Scientist: The target is an HTH iclR-type domain-containing protein from Bacillaceae, possibly just one domain of it. Its sequence is MGKWKGTILKCGEVVYGNYRYLNDTRYKGDWTPWIQFFLQCVHLQAKQNVRLIQKVNDLYEEDLEKASALVNSQNIRTVVNVMFQHPIFTAKQMAELTGLPEATVRRYLNRFEEQKLIFSDGRMRSKTYYYYNLLDQLR

The starting minibinder, 64 residues long, is SPSFTERFFADPQAAVKEAIETLARVKSGSDNGDSMSPEEKRRITEEAANLAQGFNDLVRRLRQ

This is the structural model for those sequences.
Amino acid sequence: MGKWKGTILKCGEVVYGNYRYLNDTRYKGDWTPWIQFFLQCVHLQAKQNVRLIQKVNDLYEEDLEKASALVNSQNIRTVVNVMFQHPIFTAKQMAELTGLPEATVRRYLNRFEEQKLIFSDGRMRSKTYYYYNLLDQLR
Amino acid sequence: SPSFTERFFADPQAAVKEAIETLARVKSGSDNGDSMSPEEKRRITEEAANLAQGFNDLVRRLRQ
Repeated sequence: MGKWKGTILKCGEVVYGNYRYLNDTRYKGDWTPWIQFFLQCVHLQAKQNVRLIQKVNDLYEEDLEKASALVNSQNIRTVVNVMFQHPIFTAKQMAELTGLPEATVRRYLNRFEEQKLIFSDGRMRSKTYYYYNLLDQLR
Repeated sequence: SPSFTERFFADPQAAVKEAIETLARVKSGSDNGDSMSPEEKRRITEEAANLAQGFNDLVRRLRQ
């Protein structure tokens, strides 16, 4: 069994062609070895992704607890959810996505930055915030 | 029906459990291909392709 070469996309394209062939034609040959190879490729790649997703979920629970301790608000889960969906954001974007007033969002983000839950680029206009706890897991 | 990405953001723990269960079935198929019927081969192959696509979409979304 040779080493798999290429990206997950390339592996998926090659094996997807074989999968389509099995479904779209009445090919009578035994495709079991090709199917086992495809399943092995998916299993190897998916194990890494499951580990990443588990780490992201653990991070979410941990940082939701931290954020809730910093800001006593019924809206804190919504704010943290937006941080996870958009880990690079401005205060304006956060306000738009959460439906909260921009002044309220700026108060929350200042508290988060003070406690190093998020960081900023130091710009005076359209300051960009970075949720590095998540970004570091992704790179 | 909702995508894997949509299910993950709605309920991350359920999505992780679903992915682990699918991965176990994929691993079993990889190990036991000769004992699977043609219908089982088709089903698990489709399930594996959907899993791979769902992960790629989620990882891409998280990196946006």

Where does it sit?

Colleague: Along a mostly helical surface that includes target Leu39, Val42, Val50 and Ile53. The binder's second and third helices supply most of the contacts. Every structure and binding outcome here is a computer prediction, with nothing measured.

Scientist: The first step is p.Lys27Ala, in binder helix 2, where the lysine rests against target His43. What happens?

Colleague: It comes out far behind the start in the prediction. The variant cannot be placed reliably, so its contacts are unknown. Alanine may be too short to cover His43.

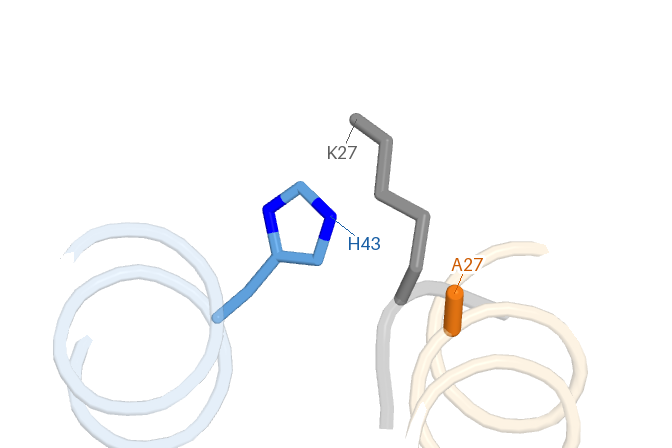
Binder p.Lys27Ala laid onto the earlier pose near target His43, with the old side chain gray, the new one orange and target residues blue. Throughout, dashed lines are the polar contacts of just the one model drawn; some don't hold up in repeat predictions, and the text doesn't count them.

Scientist: And p.Ile20Lys with p.Gly33Val? In helix 2, Ile20 contacts target Val50, while Gly33 grazes target Thr32 and Gln36.

Colleague: The pair is predicted to strengthen binding greatly and becomes the running best. Lys20 keeps Val50 and hydrogen-bonds to target Gln54, Val33 meets target Thr32, Ile35 and Gln36, and binder Leu51 gains target Ala46. Lysine's hydrocarbon stem and polar tip plausibly suit its mixed surroundings, but neither substitution is isolated.

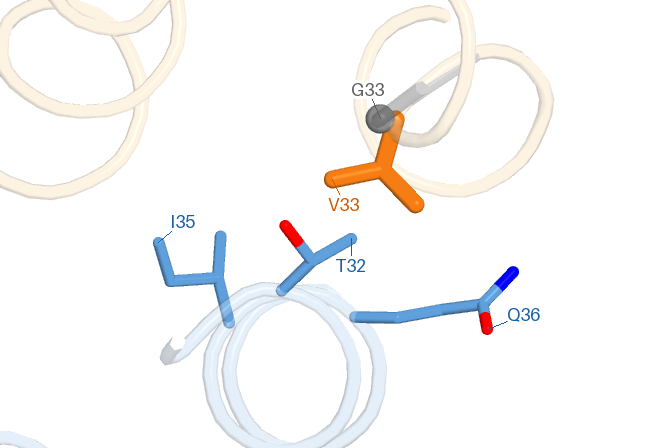
Binder p.Gly33Val with target Thr32, Ile35 and Gln36.

Scientist: On that background, what about p.Ala19Leu? This helix 2 alanine just brushes target Val50 and Ile53.

Colleague: That is expected to be a much weaker binder. Leu19 engages both, but the bond from Lys20 to target Gln54 disappears, and binder Leu23 and Ala52 lose packing. The extra bulk probably displaces its neighbours.

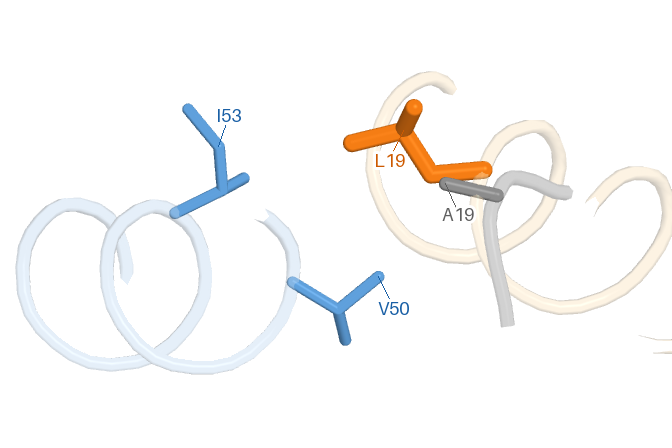
Binder p.Ala19Leu with target Val50 and Ile53.

Scientist: Take p.Leu58Val with p.Arg63Glu, in helix 3. Leu58 lightly touches target Ile53, and Arg63 hydrogen-bonds to the backbone of target Leu138.

Colleague: The prediction puts this far behind the running best, with no dependable binding arrangement. Glutamate reverses the charge and cannot donate arginine's hydrogen bond, while valine is shorter than leucine and less suited to helices. Either could be responsible.

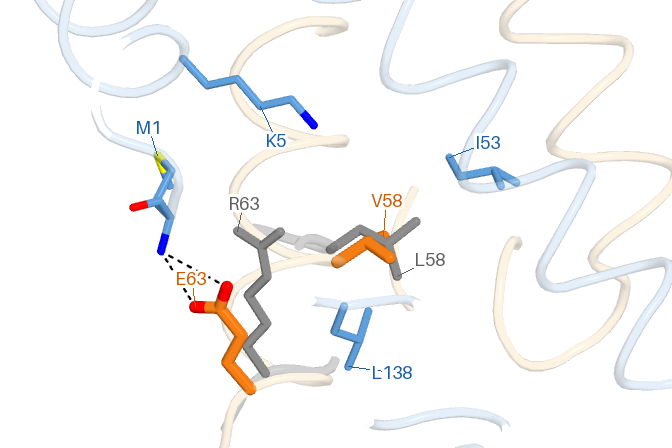
Binder p.Arg63Glu and p.Leu58Val with target residues including Ile53 and Leu138.

Scientist: What of p.Gln13Leu with p.Val26Leu, in helix 2? Gln13's backbone hydrogen-bonds to target Asn57, and Val26 nestles among target Leu39, Val42 and His43.

Colleague: Together they are predicted to weaken binding. Leu13 touches Asn57 without that bond, and Leu26 retains only Val42. Leucine may fit poorly in valine's niche, though the two effects cannot be separated.

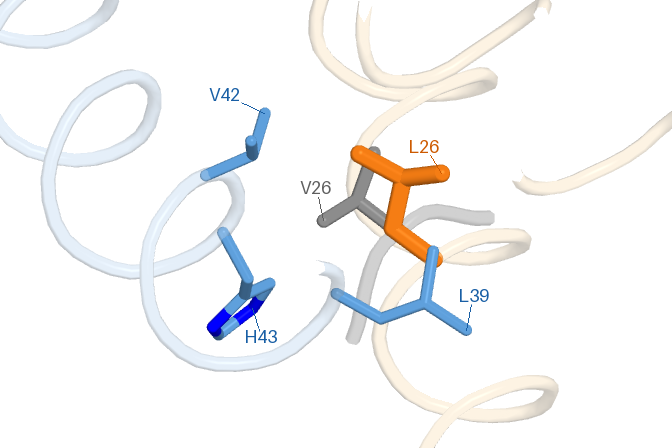
Binder p.Val26Leu with target Leu39, Val42 and His43.

Scientist: The next step pairs p.Phe4Leu with p.Leu51Phe. Phe4 in helix 1 contacts target Ile53, and Leu51 in helix 3 contacts target Ala46.

Colleague: It comes out ahead in the prediction, and both substitutions carry forward. Leu4 has no consistent target contact, Phe51 stays on Ala46, and binder Val59 gains target Asn49. A small alanine may leave room for an aromatic ring, but the contacts don't reveal which substitution helps.

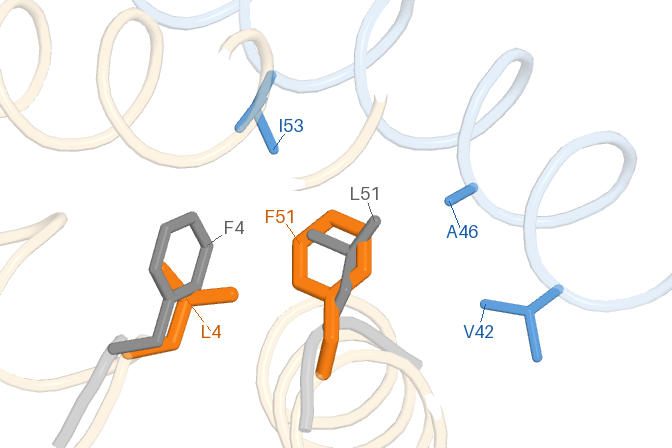
Binder p.Leu51Phe and p.Phe4Leu with target Val42, Ala46 and Ile53.

Scientist: What about p.Phe55Leu? That helix 3 ring lies against target Ala46, Asn49, Val50 and Ile53.

Colleague: This is expected to be a stronger binder and becomes the running best. Leu55 gives up Ile53 but keeps the rest, and binder Asn56 gains a hydrogen bond to Asn49. The smaller hydrophobic side chain may let the helix settle more comfortably.

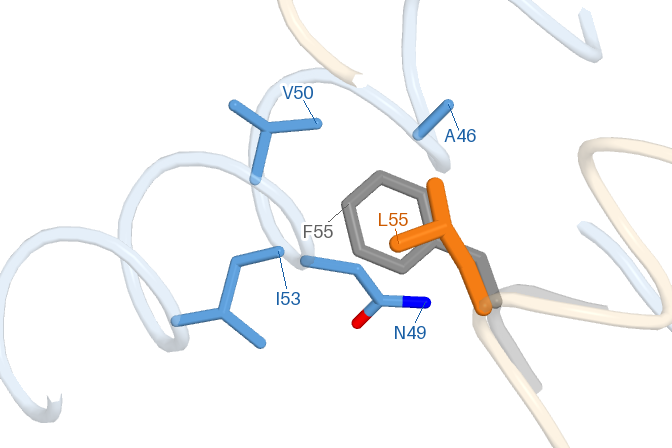
Binder p.Phe55Leu with target Ala46, Asn49, Val50 and Ile53.

Scientist: Now p.Lys20Tyr with p.Val59Phe. Lys20 hydrogen-bonds to target Gln54, and Val59 in helix 3 touches target Asn49 and Leu52.

Colleague: They come out behind in the prediction. Tyr20 leans on target Val50 and Gln54 without the bond, and Phe59 adds target Ile53. Binder Pro12, Gln13 and Thr45 all lose contacts, suggesting that the rings shift the binder.

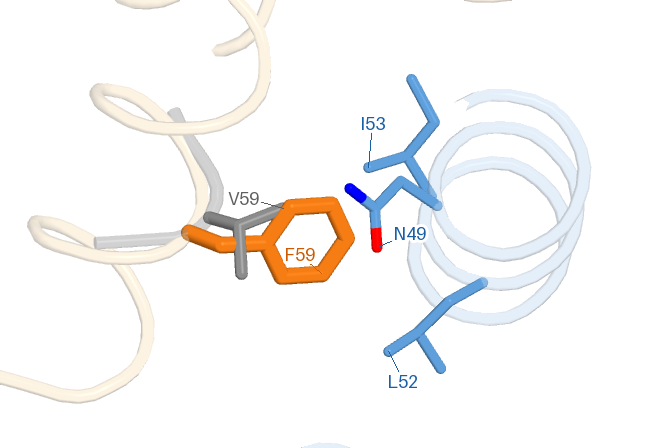
Binder p.Val59Phe with target Asn49, Leu52 and Ile53.

Scientist: And p.Ser30Ala with p.Thr45Val? Ser30 in helix 2 touches target Leu39, and its backbone hydrogen-bonds to target Gln36. Thr45 in helix 3 meets target Tyr19 and Phe38.

Colleague: Predicted binding is about the same, so the running best stands. Ala30 keeps serine's contacts, Val45 trades Tyr19 for target Ile35, and binder Ala49 loses Phe38. Valine's resemblance to threonine in shape may explain the tolerance.

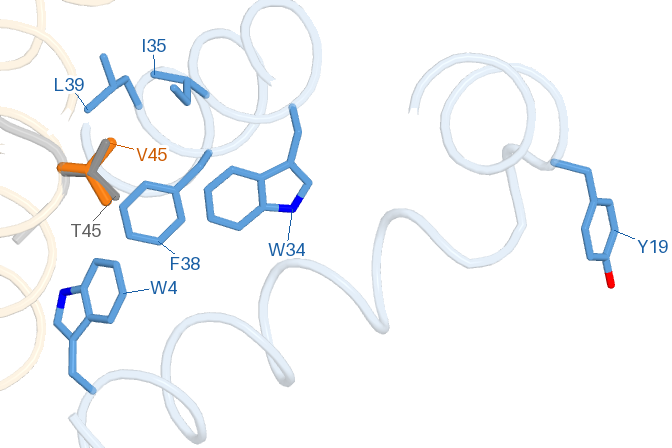
Binder p.Thr45Val with target residues including Tyr19, Ile35 and Phe38.

Scientist: Consider p.Val16Tyr with p.Asn56Tyr. Val16 in helix 2 sits against target Ile53 and Gln54, and Asn56 in helix 3 hydrogen-bonds to target Asn49.

Colleague: A weaker binder is expected. Tyr16 adds target Val50, but Tyr56 only skims Asn49, and binder Lys20 loses its bond to Gln54, among other losses. Crowding around position 16 is a plausible contributor.

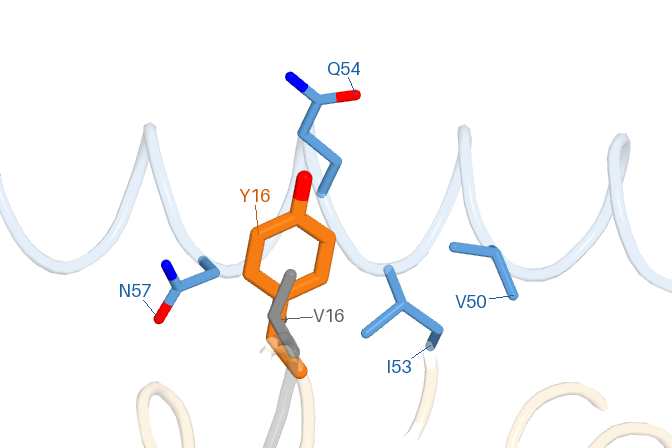
Binder p.Val16Tyr with target Val50, Ile53, Gln54 and Asn57.

Scientist: How about p.Ala19Ser with p.Leu62Glu? Ala19 is just within reach of target Val50 and Ile53, and Leu62 in helix 3 contacts target Leu138.

Colleague: This step is predicted to weaken binding. Both positions keep their contacts, but binder Pro12 loses target Tyr60 and binder Gln13 loses its bond to target Asn57. Placing polar groups beside hydrophobic residues probably costs them favourable interactions with water.

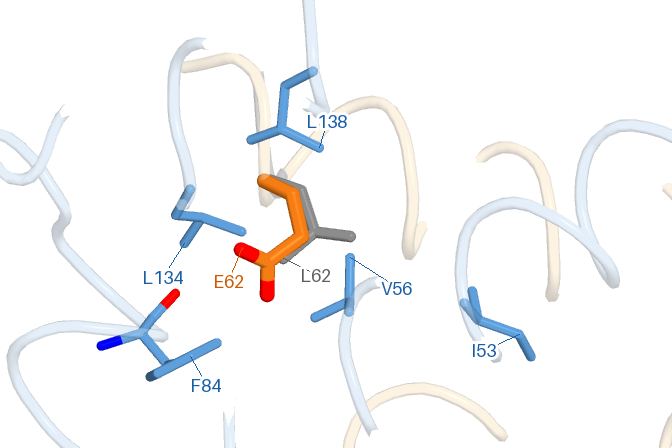
Binder p.Leu62Glu with target residues including Val56, Phe84 and Leu138.

Scientist: Next are p.Phe9Trp and p.Leu23Glu. Phe9 in helix 1 touches target Gln85, while Leu23 in helix 2 spans target His43, Ala46, Lys47 and Val50.

Colleague: In the prediction, the pair falls behind. Trp9 adds target Phe84, and Glu23 hydrogen-bonds to His43 but abandons Lys47 and Val50. Binder Arg61 also loses its bond to the backbone of Gln85. The new interactions seem not to repay those lost.

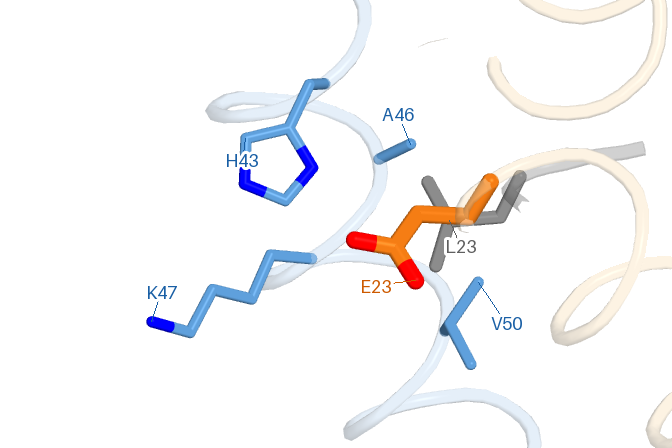
Binder p.Leu23Glu with target His43, Ala46, Lys47 and Val50.

Scientist: What does p.Ser30Ala do alone, given serine's contacts with target Gln36 and Leu39?

Colleague: It comes out level in the prediction and is not kept. Both contacts persist, presumably because a backbone hydrogen bond has no need of serine's hydroxyl.

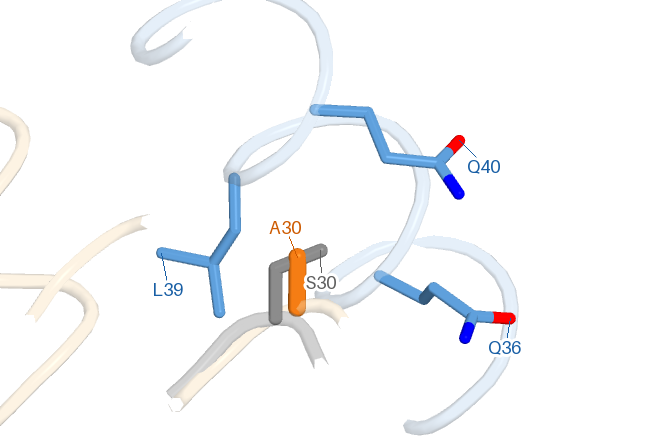
Binder p.Ser30Ala with target Gln36, Leu39 and Gln40.

Scientist: And p.Lys41Tyr? This helix 3 lysine hydrogen-bonds to target Thr32 and lies along both it and target Ile35.

Colleague: Predicted binding hardly moves, so lysine stays. Tyr41 holds only Ile35, and binder Ala49 loses target Phe38. The Thr32 bond apparently contributes little, perhaps because water competes for it.

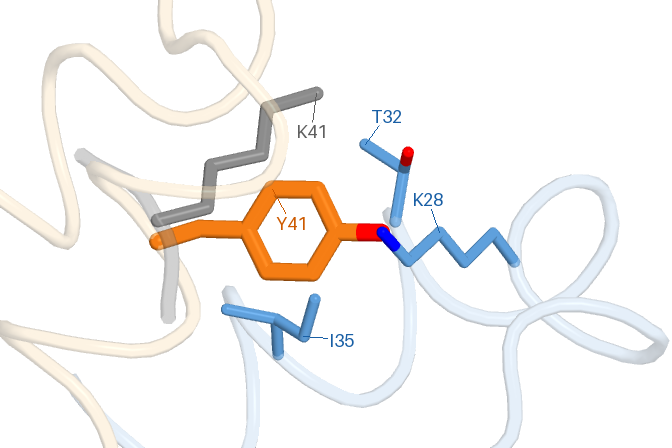
Binder p.Lys41Tyr with target Lys28, Thr32 and Ile35.

Scientist: Take p.Asp34Arg with p.Asn56Met. Asp34 in helix 2 grazes target Thr32, and Asn56 has its bond to target Asn49.

Colleague: The prediction is roughly a tie, and neither carries forward. Arg34 only brushes target Thr32 and Gln36, as Met56 does target Gln45 and Asn49. The Asn56 bond thus looks dispensable, and may not explain the earlier gain from Leu55.

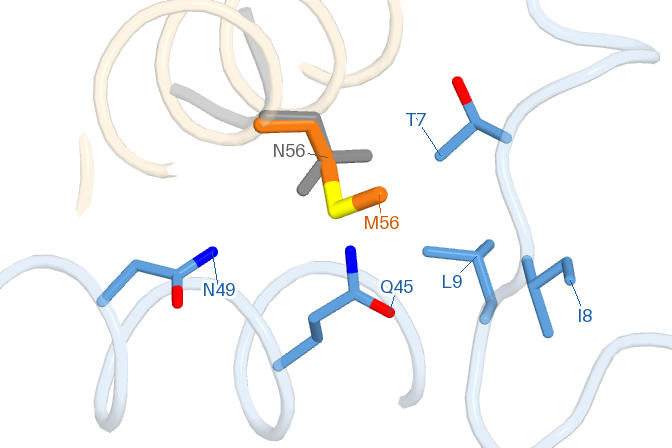
Binder p.Asn56Met with target residues including Gln45 and Asn49.

Scientist: What of p.Gly29Ser with p.Val33Ser, in helix 2? Gly29 skims target Leu39, and Val33 covers target Thr32, Ile35 and Gln36.

Colleague: Binding is expected to be much the same, leaving the running best in place. Both serines make only glancing contact. Val33's packing seems inexpensive to lose, which points indirectly to Lys20 as the larger contributor in their shared step.

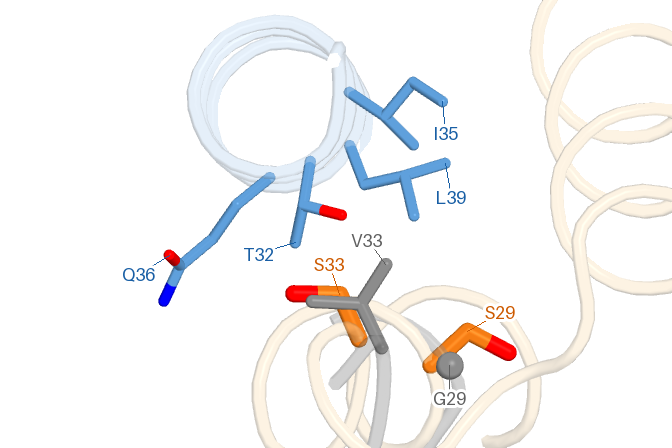
Binder p.Val33Ser and p.Gly29Ser with target Thr32, Ile35, Gln36 and Leu39.

Scientist: How about p.Gln13Gly with p.Val59Ile? Gln13 bonds through its backbone to target Asn57, and Val59 meets target Asn49 and Leu52.

Colleague: They make no appreciable difference in the prediction and are not adopted. All those contacts survive, probably because glycine offers the same backbone groups and isoleucine is only a little larger than valine.

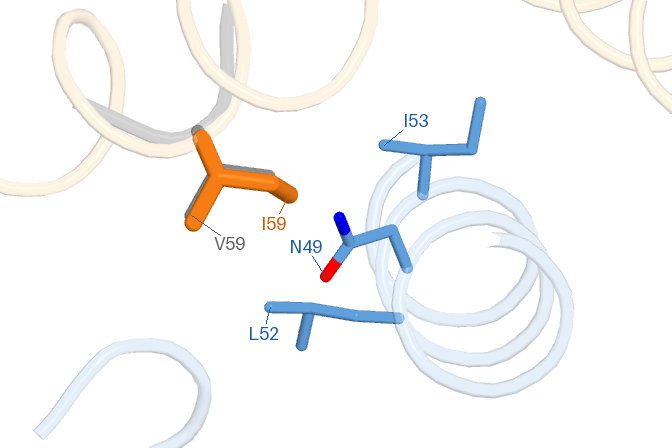
Binder p.Val59Ile with target Asn49, Leu52 and Ile53.

Scientist: And p.Pro12Thr with p.Leu62Tyr? Pro12 in helix 2 rests against target Asn57 and Tyr60, and Leu62 against target Leu138.

Colleague: That is predicted to weaken binding sharply. Thr12 keeps only Asn57, while Tyr62 adds target Val56. Binder Gln13 and Arg61 lose their hydrogen bonds to the target. Removing proline may loosen the start of the helix, or tyrosine may crowd its patch.

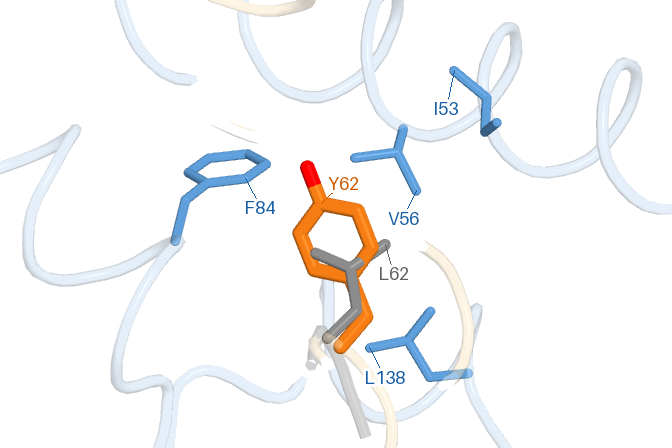
Binder p.Leu62Tyr with target Ile53, Val56, Phe84 and Leu138.

Scientist: Which design ranks highest overall?

Colleague: The one carrying p.Phe4Leu, p.Ile20Lys, p.Gly33Val, p.Leu51Phe and p.Phe55Leu, which comes out far ahead of the start in the prediction and has a confidently modelled interface. Its sequence is SPSLTERFFADPQAAVKEAKETLARVKSGSDNVDSMSPEEKRRITEEAANFAQGLNDLVRRLRQ

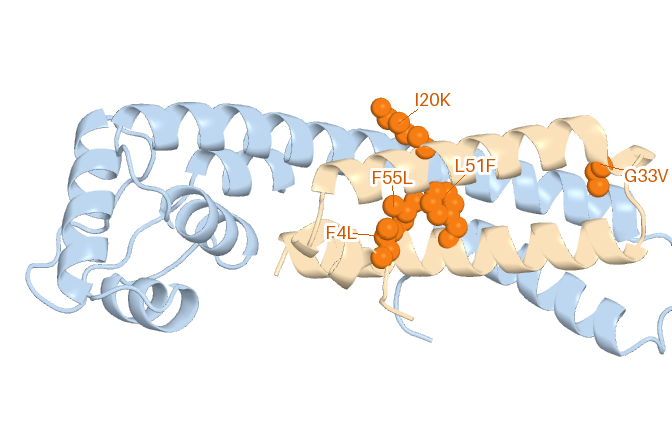
The whole final complex, with the target pale blue, the binder pale orange and side chains that differ from the start as orange spheres.

Scientist: So what does this target want from a binder?

Colleague: The predictions favour closely fitted hydrophobic side chains along the target helix from Leu39 to Ile53. On the binder, that means Val16, Leu23, Val26 and Leu55, with a small Ala19 beside them. Around this core they favour Lys27 against target His43, Lys20 reaching target Gln54, Pro12 by target Asn57 and Tyr60, and Leu62 and Arg63 at target Leu138. Binder Phe51 is favoured in combination with Leu4. The evidence is cleanest at binder positions 19, 27 and 55, since the other preferences rest on paired substitutions.

Binder positions 29, 30, 33, 34, 41 and 45 look more forgiving, and so do 13, 56 and 59 with glycine, methionine and isoleucine respectively. The predictions argue against shortening Lys27 or enlarging Ala19 to leucine. Less directly, they disfavour extra bulk at 16 or 26, aromatic rings at 20, 59 or 62, and negative charge at 23, 62 or 63. A larger side chain that adds a contact here often comes with losses elsewhere, so the fit of the whole interface is what to watch.